The target is an acyl-CoA thioesterase from Bacilli.

Target sequence: MLEKFKFHADVEVRWAEVDTMGIVFNSHYLTYIDIAVSDYFRKGLEIDILDTTEKDTFTFVLAKSTLEFKQPAKLFDRLQVWCRTRAMRNKRFILEFVIVKEGETSPLLQAEVVYVSYSKEKNGSVPIPDFVRERIKKFEGEHVEG

Starting binder sequence: GKRKRAEVEAEAKGKTLLVIEAEGPEDADPARNEGFRITIHYAPGFRAANYSRESVTPRVRSNSPALAQAALDFYRAIIR

This is the structural model for those sequences.
């Protein structure tokens, strides 16, 4: 399950994120995924996505998100949101996520998100920039398609 | 970005920008976060910050009323 993953973000479940039974509201997982994506680029790939977005040298938009709910997360659980690039196409790249409790390997959630490389100036999709593709290949090695 | 909010919202009028599918067993309880799948399809170039709930109406597909409500919860998390 986690054998291909090299990067994770840490998230502790907070009171504002749970229902009266202490279970995380399902839509908050989108936030946990976004935290992991931000950290993955900034810390894993060492790409300053705020700067590349401002300069229009690299940014991306969502095309599709698929979330498979396996087990609940509860108040004060310490979660690891594992993140990797599964595949790169010409303009699209696919990230895979697995959320586990710290110290465990059974998934609480599995997700796949399709992103599209995008240019604000062109107002449309563009090929994944070479420097981004190179960073992803260097980080992921044999585990990335494309 | 380069586009004003009013311009983006005018272009969105009458378009489906989000399709949210929620699938699972007939007796799935989405509050349990177990045994179901949510799939979100975003229109090309979609950026949530450009829209409001007044300008975006999601299309929801589900095999149960409870899971349909979960899909609406995701819409509300995406569009503030």
């Amino acid at each position: 399950m986690l054998e291909k993953f090299k990067f994770h973000a840490d998230v502790e479940v907070r009171w504002a994120e749970v229902d009266t039974m202490g279970i995380v509201f399902n839509s908050h997982y989108l936030t946990y995924i976004d935290i992991a994506v931000s950290d993955y680029f900034r810390k894993g790939l060492e790409i300053d996505i705020l700067d590349t977005t401002e300069k229009d040298t690299f940014t991306f938009v969502l095309a599709k998100s698929t979330l498979e709910f396996k087990q609940p997360a509860k108040l004060f659980d310490r979660l690891q949101v594992w993140c990797r690039t599964r595949a790169m196409r010409n303009k699209r790249f696919i990230l895979e996520f697995v959320i586990v409790k710290e110290g465990e390997t059974s998934p609480l959630l599995q997700a796949e998100v399709v992103y599209v490389s995008y240019s604000k100036e062109k107002n449309g999709s563009v090929p994944i920039p070479d420097f981004v593709r190179e960073r992803i290949k260097k980080f992921e090695g044999e585990h990335v398609e494309g | 970005g380069k586009r004003k909010r009013a311009e983006v919202e005018a272009e969105a009028k009458g378009k489906t920008l989000l399709v949210i599918e929620a699938e699972g067993p007939e007796d799935a309880d989405p509050a349990r976060n177990e045994g179901f799948r949510i799939t979100i399809h975003y229109a090309p170039g979609f950026r949530a910050a450009n829209y409001s709930r007044e300008s975006v109406t999601p299309r929801v597909r589900s095999n149960s009323p409870a899971l349909a409500q979960a899909a609406l919860d995701f819409y509300r998390a995406i569009i503030r």

All structures here are computed rather than measured, as is every verdict on whether a change strengthens, weakens or preserves binding.

The first round changes the binder's Gly35 to Tyr and Phe36 to Met, and predicted binding is lower. Both positions lie in the binder's third strand and keep their backbone hydrogen bonds with target Phe69. Met36 still packs against Phe69, as the phenylalanine did, and also reaches target Asn26. In the preceding loop, however, binder Asn33 loses a backbone hydrogen bond with target Gln71, and binder Glu34 leaves target Lys70. The new side chains may disturb that loop. The starting design remains the parent, the best design so far, on which each round builds.

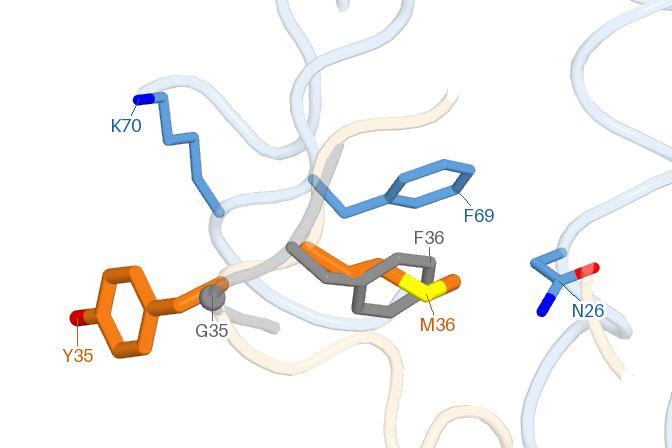
Gly35 to Tyr and Phe36 to Met beside target Asn26, Phe69 and Lys70, with old side chains in gray, new ones in orange and target residues in blue. These views use one predicted model apiece and draw its polar contacts as dashes; a bond that most other predictions lack is treated as absent in the text.

With Asn33 to Asp and Phe74 to Asn applied, binding is predicted to be greatly reduced. In the parent, Asn33 hydrogen-bonds to the backbone of target Val24 and packs against target Asn26, Phe69 and Pro72, whereas aspartate only grazes target Phe69 and Lys70. Phe74, on the binder's helix, lies against target Asn26, Ser27, Leu30, Leu67 and Phe69, of which the small, polar asparagine keeps only Ser27 and Leu30. Either loss could account for the decline, which new contacts elsewhere do not offset.

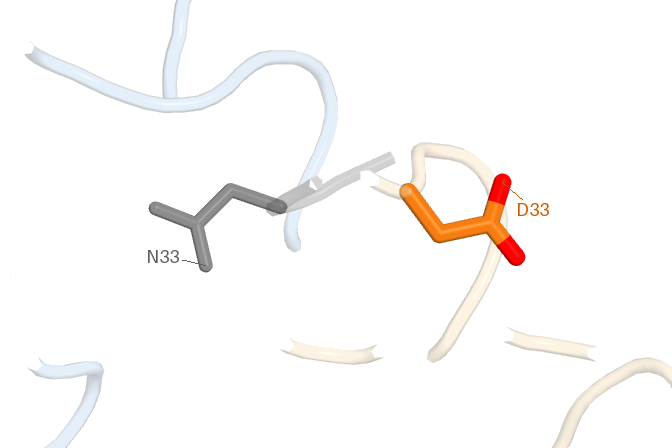
Asn33 to Asp, with the old binder laid onto the new pose and no target residue near enough to draw.

Were the binder to take on Thr39 to Asn and Tyr42 to Lys, both in the third strand, the expected result would be a large loss of binding. Position 39 trades packing on target Lys64 for packing and a hydrogen bond with target Thr66. Tyr42 covers target Leu62, Ala63 and Lys64 and pairs with the Ala63 backbone, but lysine barely reaches Ala63. Binder Ile40 also leaves target Leu30. A charged side chain plausibly suits this largely nonpolar spot poorly, loosening the end of the strand.

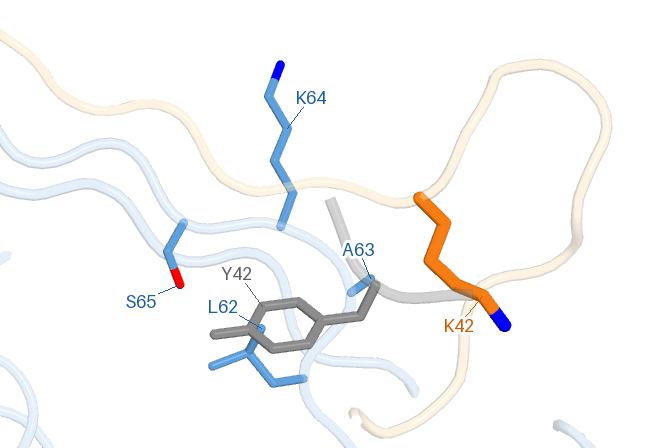
Tyr42 to Lys, with target Leu62, Ala63, Lys64 and Ser65.

Arg37 to Tyr with Ile40 to Met is worth a look, because it is predicted to impair binding severely. The parent's Arg37 packs on target Thr66 and Glu68 and forms a salt bridge with the latter, while Ile40 packs on target Leu30 and Ser65 and pairs with the Ser65 backbone. The variant cannot be placed reliably on the target, so its contacts are unknown. Losing the charge pair, or exchanging a branched side chain for a flexible one, might be responsible.

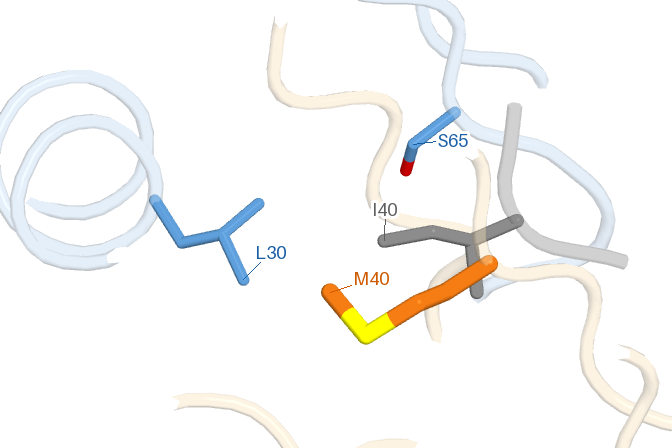
Ile40 to Met near target Leu30 and Ser65, with the variant laid onto the parent's pose.

The computed affinity conferred by Arg32 to Gln and Arg47 to Glu trails that of the parent. Both are peripheral loop positions. Arg32 brushes target Pro72, and glutamine brushes that residue and target Ile23. Arg47 lightly touches target Val61 and Lys120, while glutamate makes no lasting contact. Such faint contacts do little to explain the decline, although the loss of positive charge may contribute.

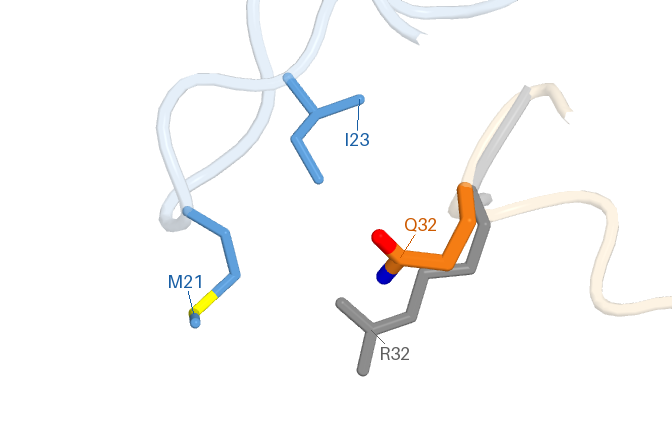
Arg32 to Gln, with target Met21 and Ile23.

For Ile40 to Asp with Ala70 to Ser, predicted binding is far lower. No dependable model of the complex emerges. In the parent, helix residue Ala70 only just meets target Asn26, whereas Ile40 rests on target Leu30. Burying a carboxylate against leucine is costly, and aspartate is a poor strand former, so position 40 is the likelier cause, though the round does not separate the two.

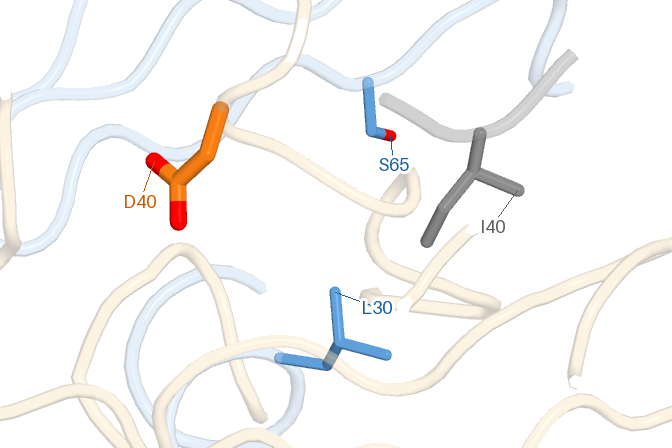
Ile40 to Asp near target Leu30 and Ser65, with the variant superimposed on the parent's pose.

With Asn33 to Tyr and Phe36 to Trp applied, modelled binding is sharply reduced. Again the binder finds no convincing position on the target. In the parent, Asn33 hydrogen-bonds to target Val24, and both residues pack against target Phe69. Enlarging two side chains that share this neighbour may overfill the space around it.

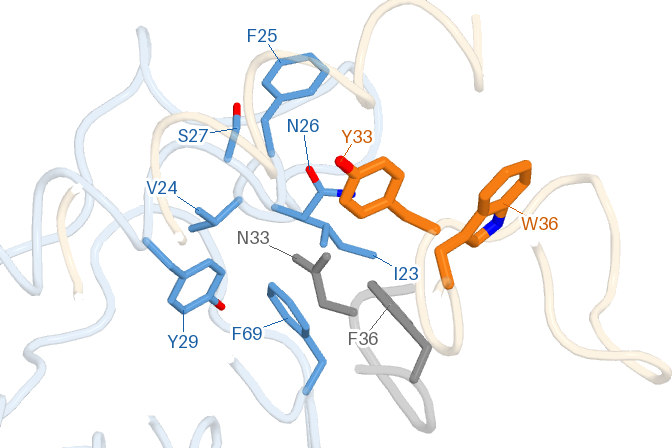
Asn33 to Tyr and Phe36 to Trp laid onto the parent's pose, among target Ile23, Val24, Phe25, Asn26, Ser27, Tyr29 and Phe69.

Were the binder to take on Arg47 to Lys and Ala70 to Met, the predicted result would be an improvement in binding. Lys47 keeps the positive charge and a light touch on target Val61, brushing target Tyr118 in place of Lys120. Met70 extends from the helix to pack on target Asn26, which alanine scarcely reached. That packing may help, but neither substitution is tested alone. The gain comes even though binder Asn33 loses its backbone bond with target Gln71 and binder Glu34 leaves target Lys70, so those contacts appear dispensable. This variant becomes the parent.

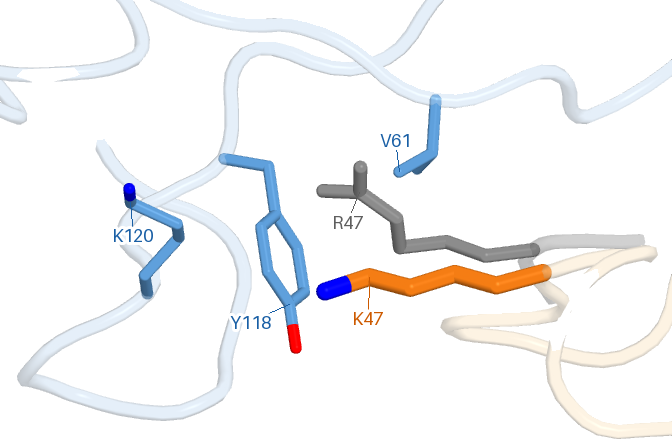
Arg47 to Lys, with target Val61, Tyr118 and Lys120.

Lys4 to Leu with Met70 to Ala is of interest because it is expected to improve binding. Position 4, in the binder's first strand, has no steady contact with the target as either residue. Restoring Ala70 gives up the methionine's packing on target Asn26, but binder Asp73 now packs on that residue and hydrogen-bonds to it, and binder Glu34 settles against target Pro72. Methionine is evidently not required. Leu4 may act indirectly through the binder's fold, which the contacts cannot establish. Both substitutions are carried forward in the new parent, along with Lys47.

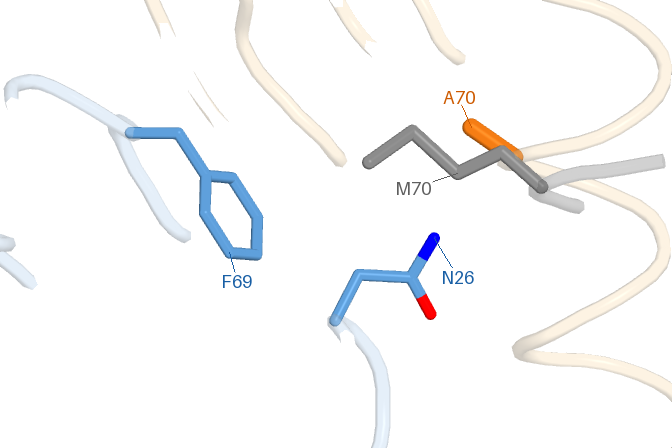
Met70 to Ala, with target Asn26 and Phe69.

The modelled affinity conferred by Lys47 to Arg and Leu72 to Arg roughly equals that of the parent. Neither the loop position nor the helix position holds a steady target contact before or after. Lysine and arginine thus seem interchangeable at position 47 in this background, and the parent is kept.

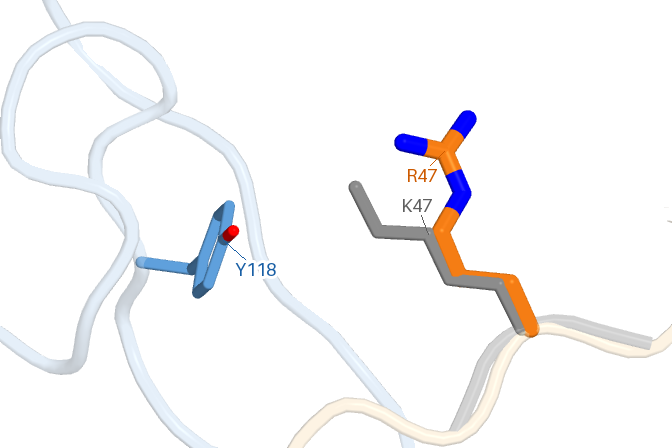
Lys47 to Arg, with target Tyr118.

For Ala31 to Leu with Ile78 to Val, predicted binding is about steady. Loop residue Ala31 just reaches target Ile23, a contact that leucine does not keep. On the helix, Ile78 packs on target Leu30, which the shorter valine only grazes, and binder Ile40 stops packing on target Ser65. These small losses seem tolerable, perhaps because binder Ile40 and Phe74 still cover target Leu30. The parent stays.

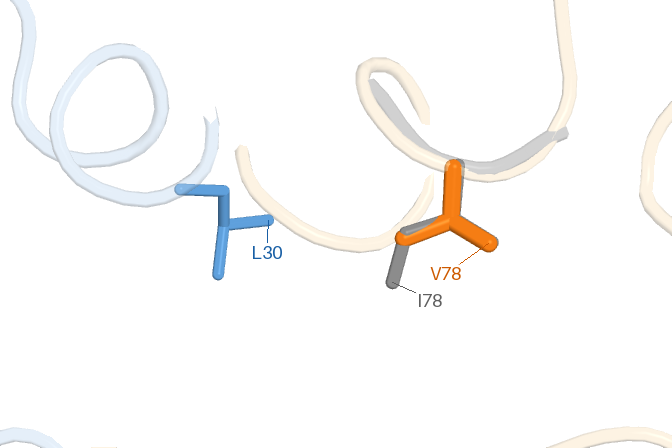
Ile78 to Val, with target Leu30.

With His41 to Glu and Tyr42 to Leu applied, binding is predicted to be more or less maintained. Glu41 packs on target Lys64 as histidine did. Leu42 gives up packing on target Ala63 but keeps the backbone hydrogen bond to it and the contact with target Leu62, while binder Ile78 slips off target Leu30. Set beside the earlier lysine, this suggests that position 42 needs hydrophobic bulk but not necessarily a ring. Neither substitution is adopted.

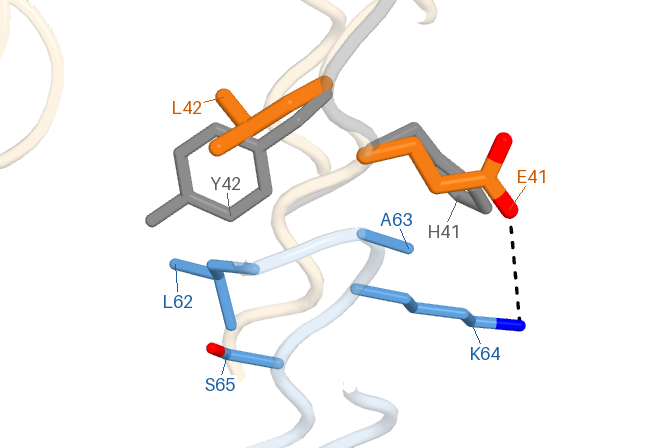
His41 to Glu and Tyr42 to Leu, with target Leu62, Ala63, Lys64 and Ser65.

Were the binder to take on Gly35 to Trp and Ile40 to Val, the computed result would be a loss of binding. Both positions keep their backbone bonds, to target Phe69 and Ser65 respectively. Tryptophan adds no packing of its own, however, and valine, one carbon shorter than isoleucine, no longer packs on target Leu30 or Ser65. Binder Asp73 also lets go of target Asn26. Binder Asn33, Phe36 and Tyr42 gain some packing, apparently too little to compensate.

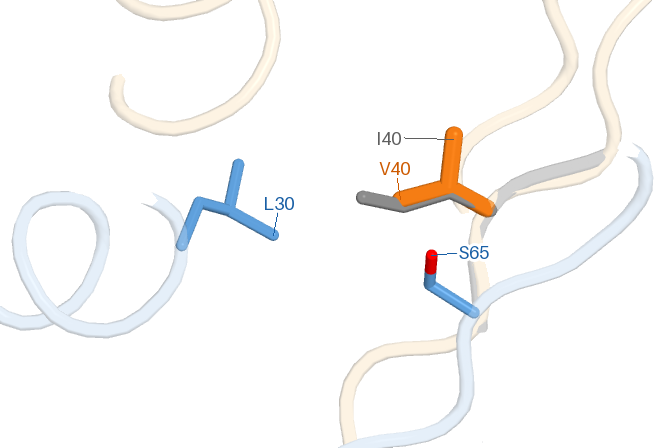
Ile40 to Val, with target Leu30 and Ser65.

Asn33 to Pro with Tyr42 to Gly merits attention because it is predicted to weaken binding greatly. Proline packs on target Phe69 and Pro72 but cannot donate the hydrogen bond that asparagine gives to target Val24. Glycine retains the backbone bond with target Ala63 but has no side chain to lay on Ala63 or Leu62. Binder Glu34 and Asp73 lose their holds on target Pro72 and Asn26 as well. Despite new contacts from binder Pro30 and Lys47, the strand probably suffers from being weakened near both ends.

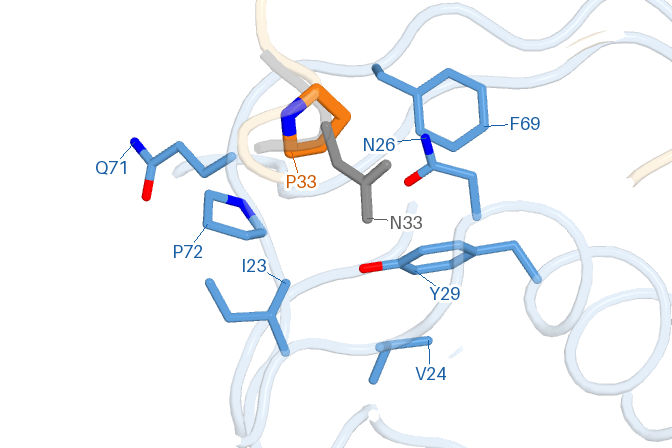
Asn33 to Pro, with target Ile23, Val24, Asn26, Tyr29, Phe69, Gln71 and Pro72.

The predicted affinity conferred by Glu34 to Val and Glu54 to Ser is about the parent's. Glu34 packs on target Pro72, whereas valine only skims the target from Phe69 to Pro72. Position 54, in another loop, makes no steady contact either way. Neither acidic side chain appears essential, and the parent is unchanged.

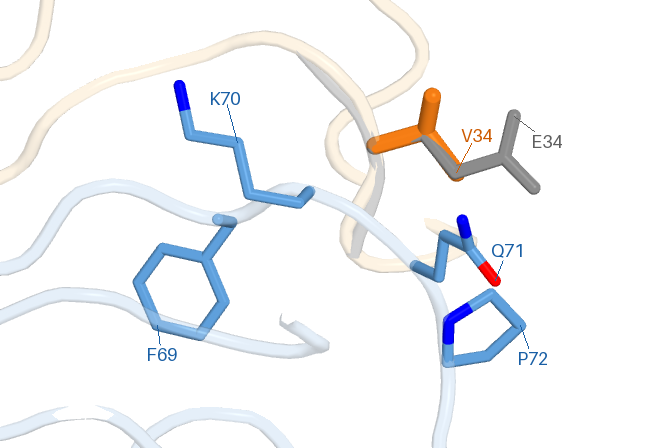
Glu34 to Val, with target Phe69, Lys70, Gln71 and Pro72.

For Glu34 to Asp with Ala77 to Phe, computed binding holds roughly steady. The shorter aspartate leaves target Pro72 and lightly touches target Phe69 and Lys70. On the helix, Ala77 barely meets target Ser27, while phenylalanine packs on target Ser27, His28 and Leu30. There is evidently room for a ring here, but the added contact brings no net benefit in this pairing, and the parent is retained.

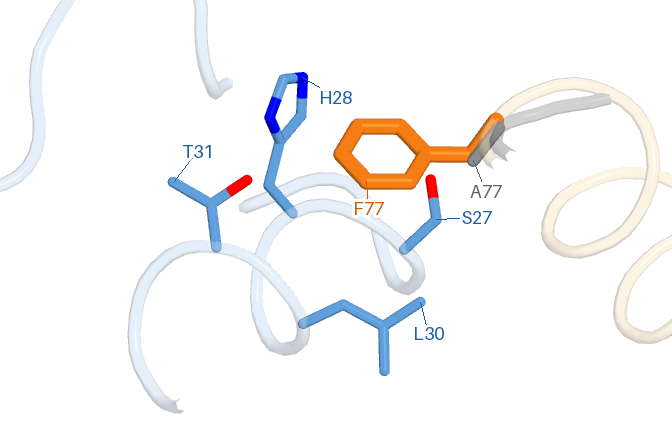
Ala77 to Phe, with target Ser27, His28, Leu30 and Thr31.

With Phe36 to Met and Ile40 to Leu applied, binding is expected to be reduced. Both new residues keep their predecessors' contacts, and Met36 again adds target Asn26. The differences lie nearby: binder Asn33 shifts its hydrogen bond from target Val24 to Asn26, binder Pro30 also bonds to Asn26, and binder Asp73 loses its bond there. Binder Glu34 leaves target Pro72. Side-chain shape may therefore matter even when hydrophobic character is conserved, by setting how the neighbouring loop and helix sit.

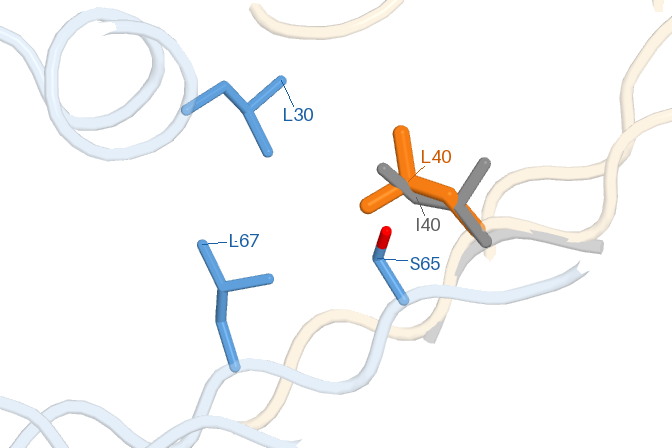
Ile40 to Leu, with target Leu30, Ser65 and Leu67.

Were the binder to take on Arg32 to Trp and Arg37 to Phe, the predicted result would be weaker binding. Trp32 packs on target Ile23 and Pro72, which arginine only brushed. Phe37 still lies against target Glu68 but forms no salt bridge and loses target Thr66. Binder Tyr42 gains target Lys64, while binder Glu34 and Asp73 lose target Pro72 and Asn26. The added packing seems not to repay the lost polar interactions.

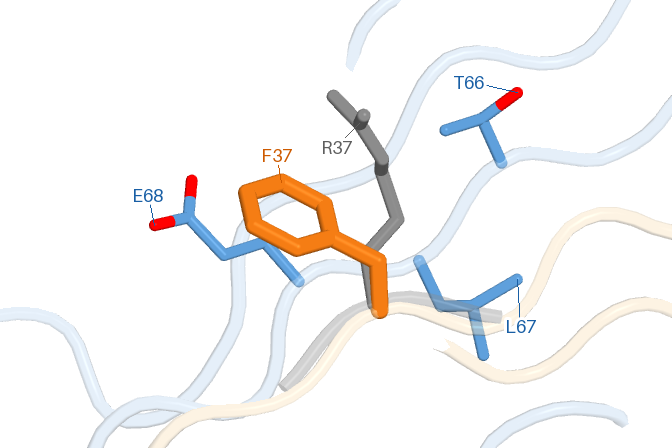
Arg37 to Phe, with target Thr66, Leu67 and Glu68.

The best design overall comes from the ninth round and differs from the start only by Lys4 to Leu and Arg47 to Lys. Its modelled interface is confident and its predicted binding is far better than the starting design's, although neither changed residue makes a steady target contact.

Final binder sequence: GKRLRAEVEAEAKGKTLLVIEAEGPEDADPARNEGFRITIHYAPGFKAANYSRESVTPRVRSNSPALAQAALDFYRAIIR

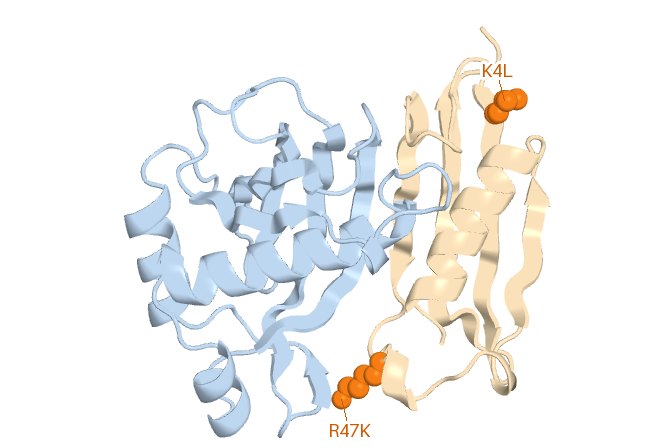
The whole final complex, with the target in pale blue, the binder in pale orange and the side chains that differ from the start as orange spheres.

The predictions favor a binder whose strand, residues 35 to 42, pairs with the target's backbone at Ala63, Ser65, Leu67 and Phe69, while a helix covers target Asn26, Ser27 and Leu30. Since substitutions came in pairs, the preferences at single positions are inferences. On the binder, they point to Phe36 and Ile38 against target Phe69, isoleucine specifically at position 40 against target Leu30, a sizeable hydrophobic residue such as tyrosine or leucine at 42, and a large nonpolar one like Phe74 on the helix. The favored polar contacts join binder Asn33 to the backbone of target Val24, binder Arg37 to target Glu68, and binder Asp73, itself never substituted, to target Asn26.

Binder positions 31, 34, 41, 54, 72, 77 and 78 appear tolerant of the changes tried, and position 47 accepts either lysine or arginine. The predictions argue against replacing Asn33, putting aromatic bulk at Gly35, exchanging Phe36 for methionine or tryptophan, trading Arg37 for a ring, placing charge at 40 or 42, and stripping hydrophobic bulk from 42 or 74.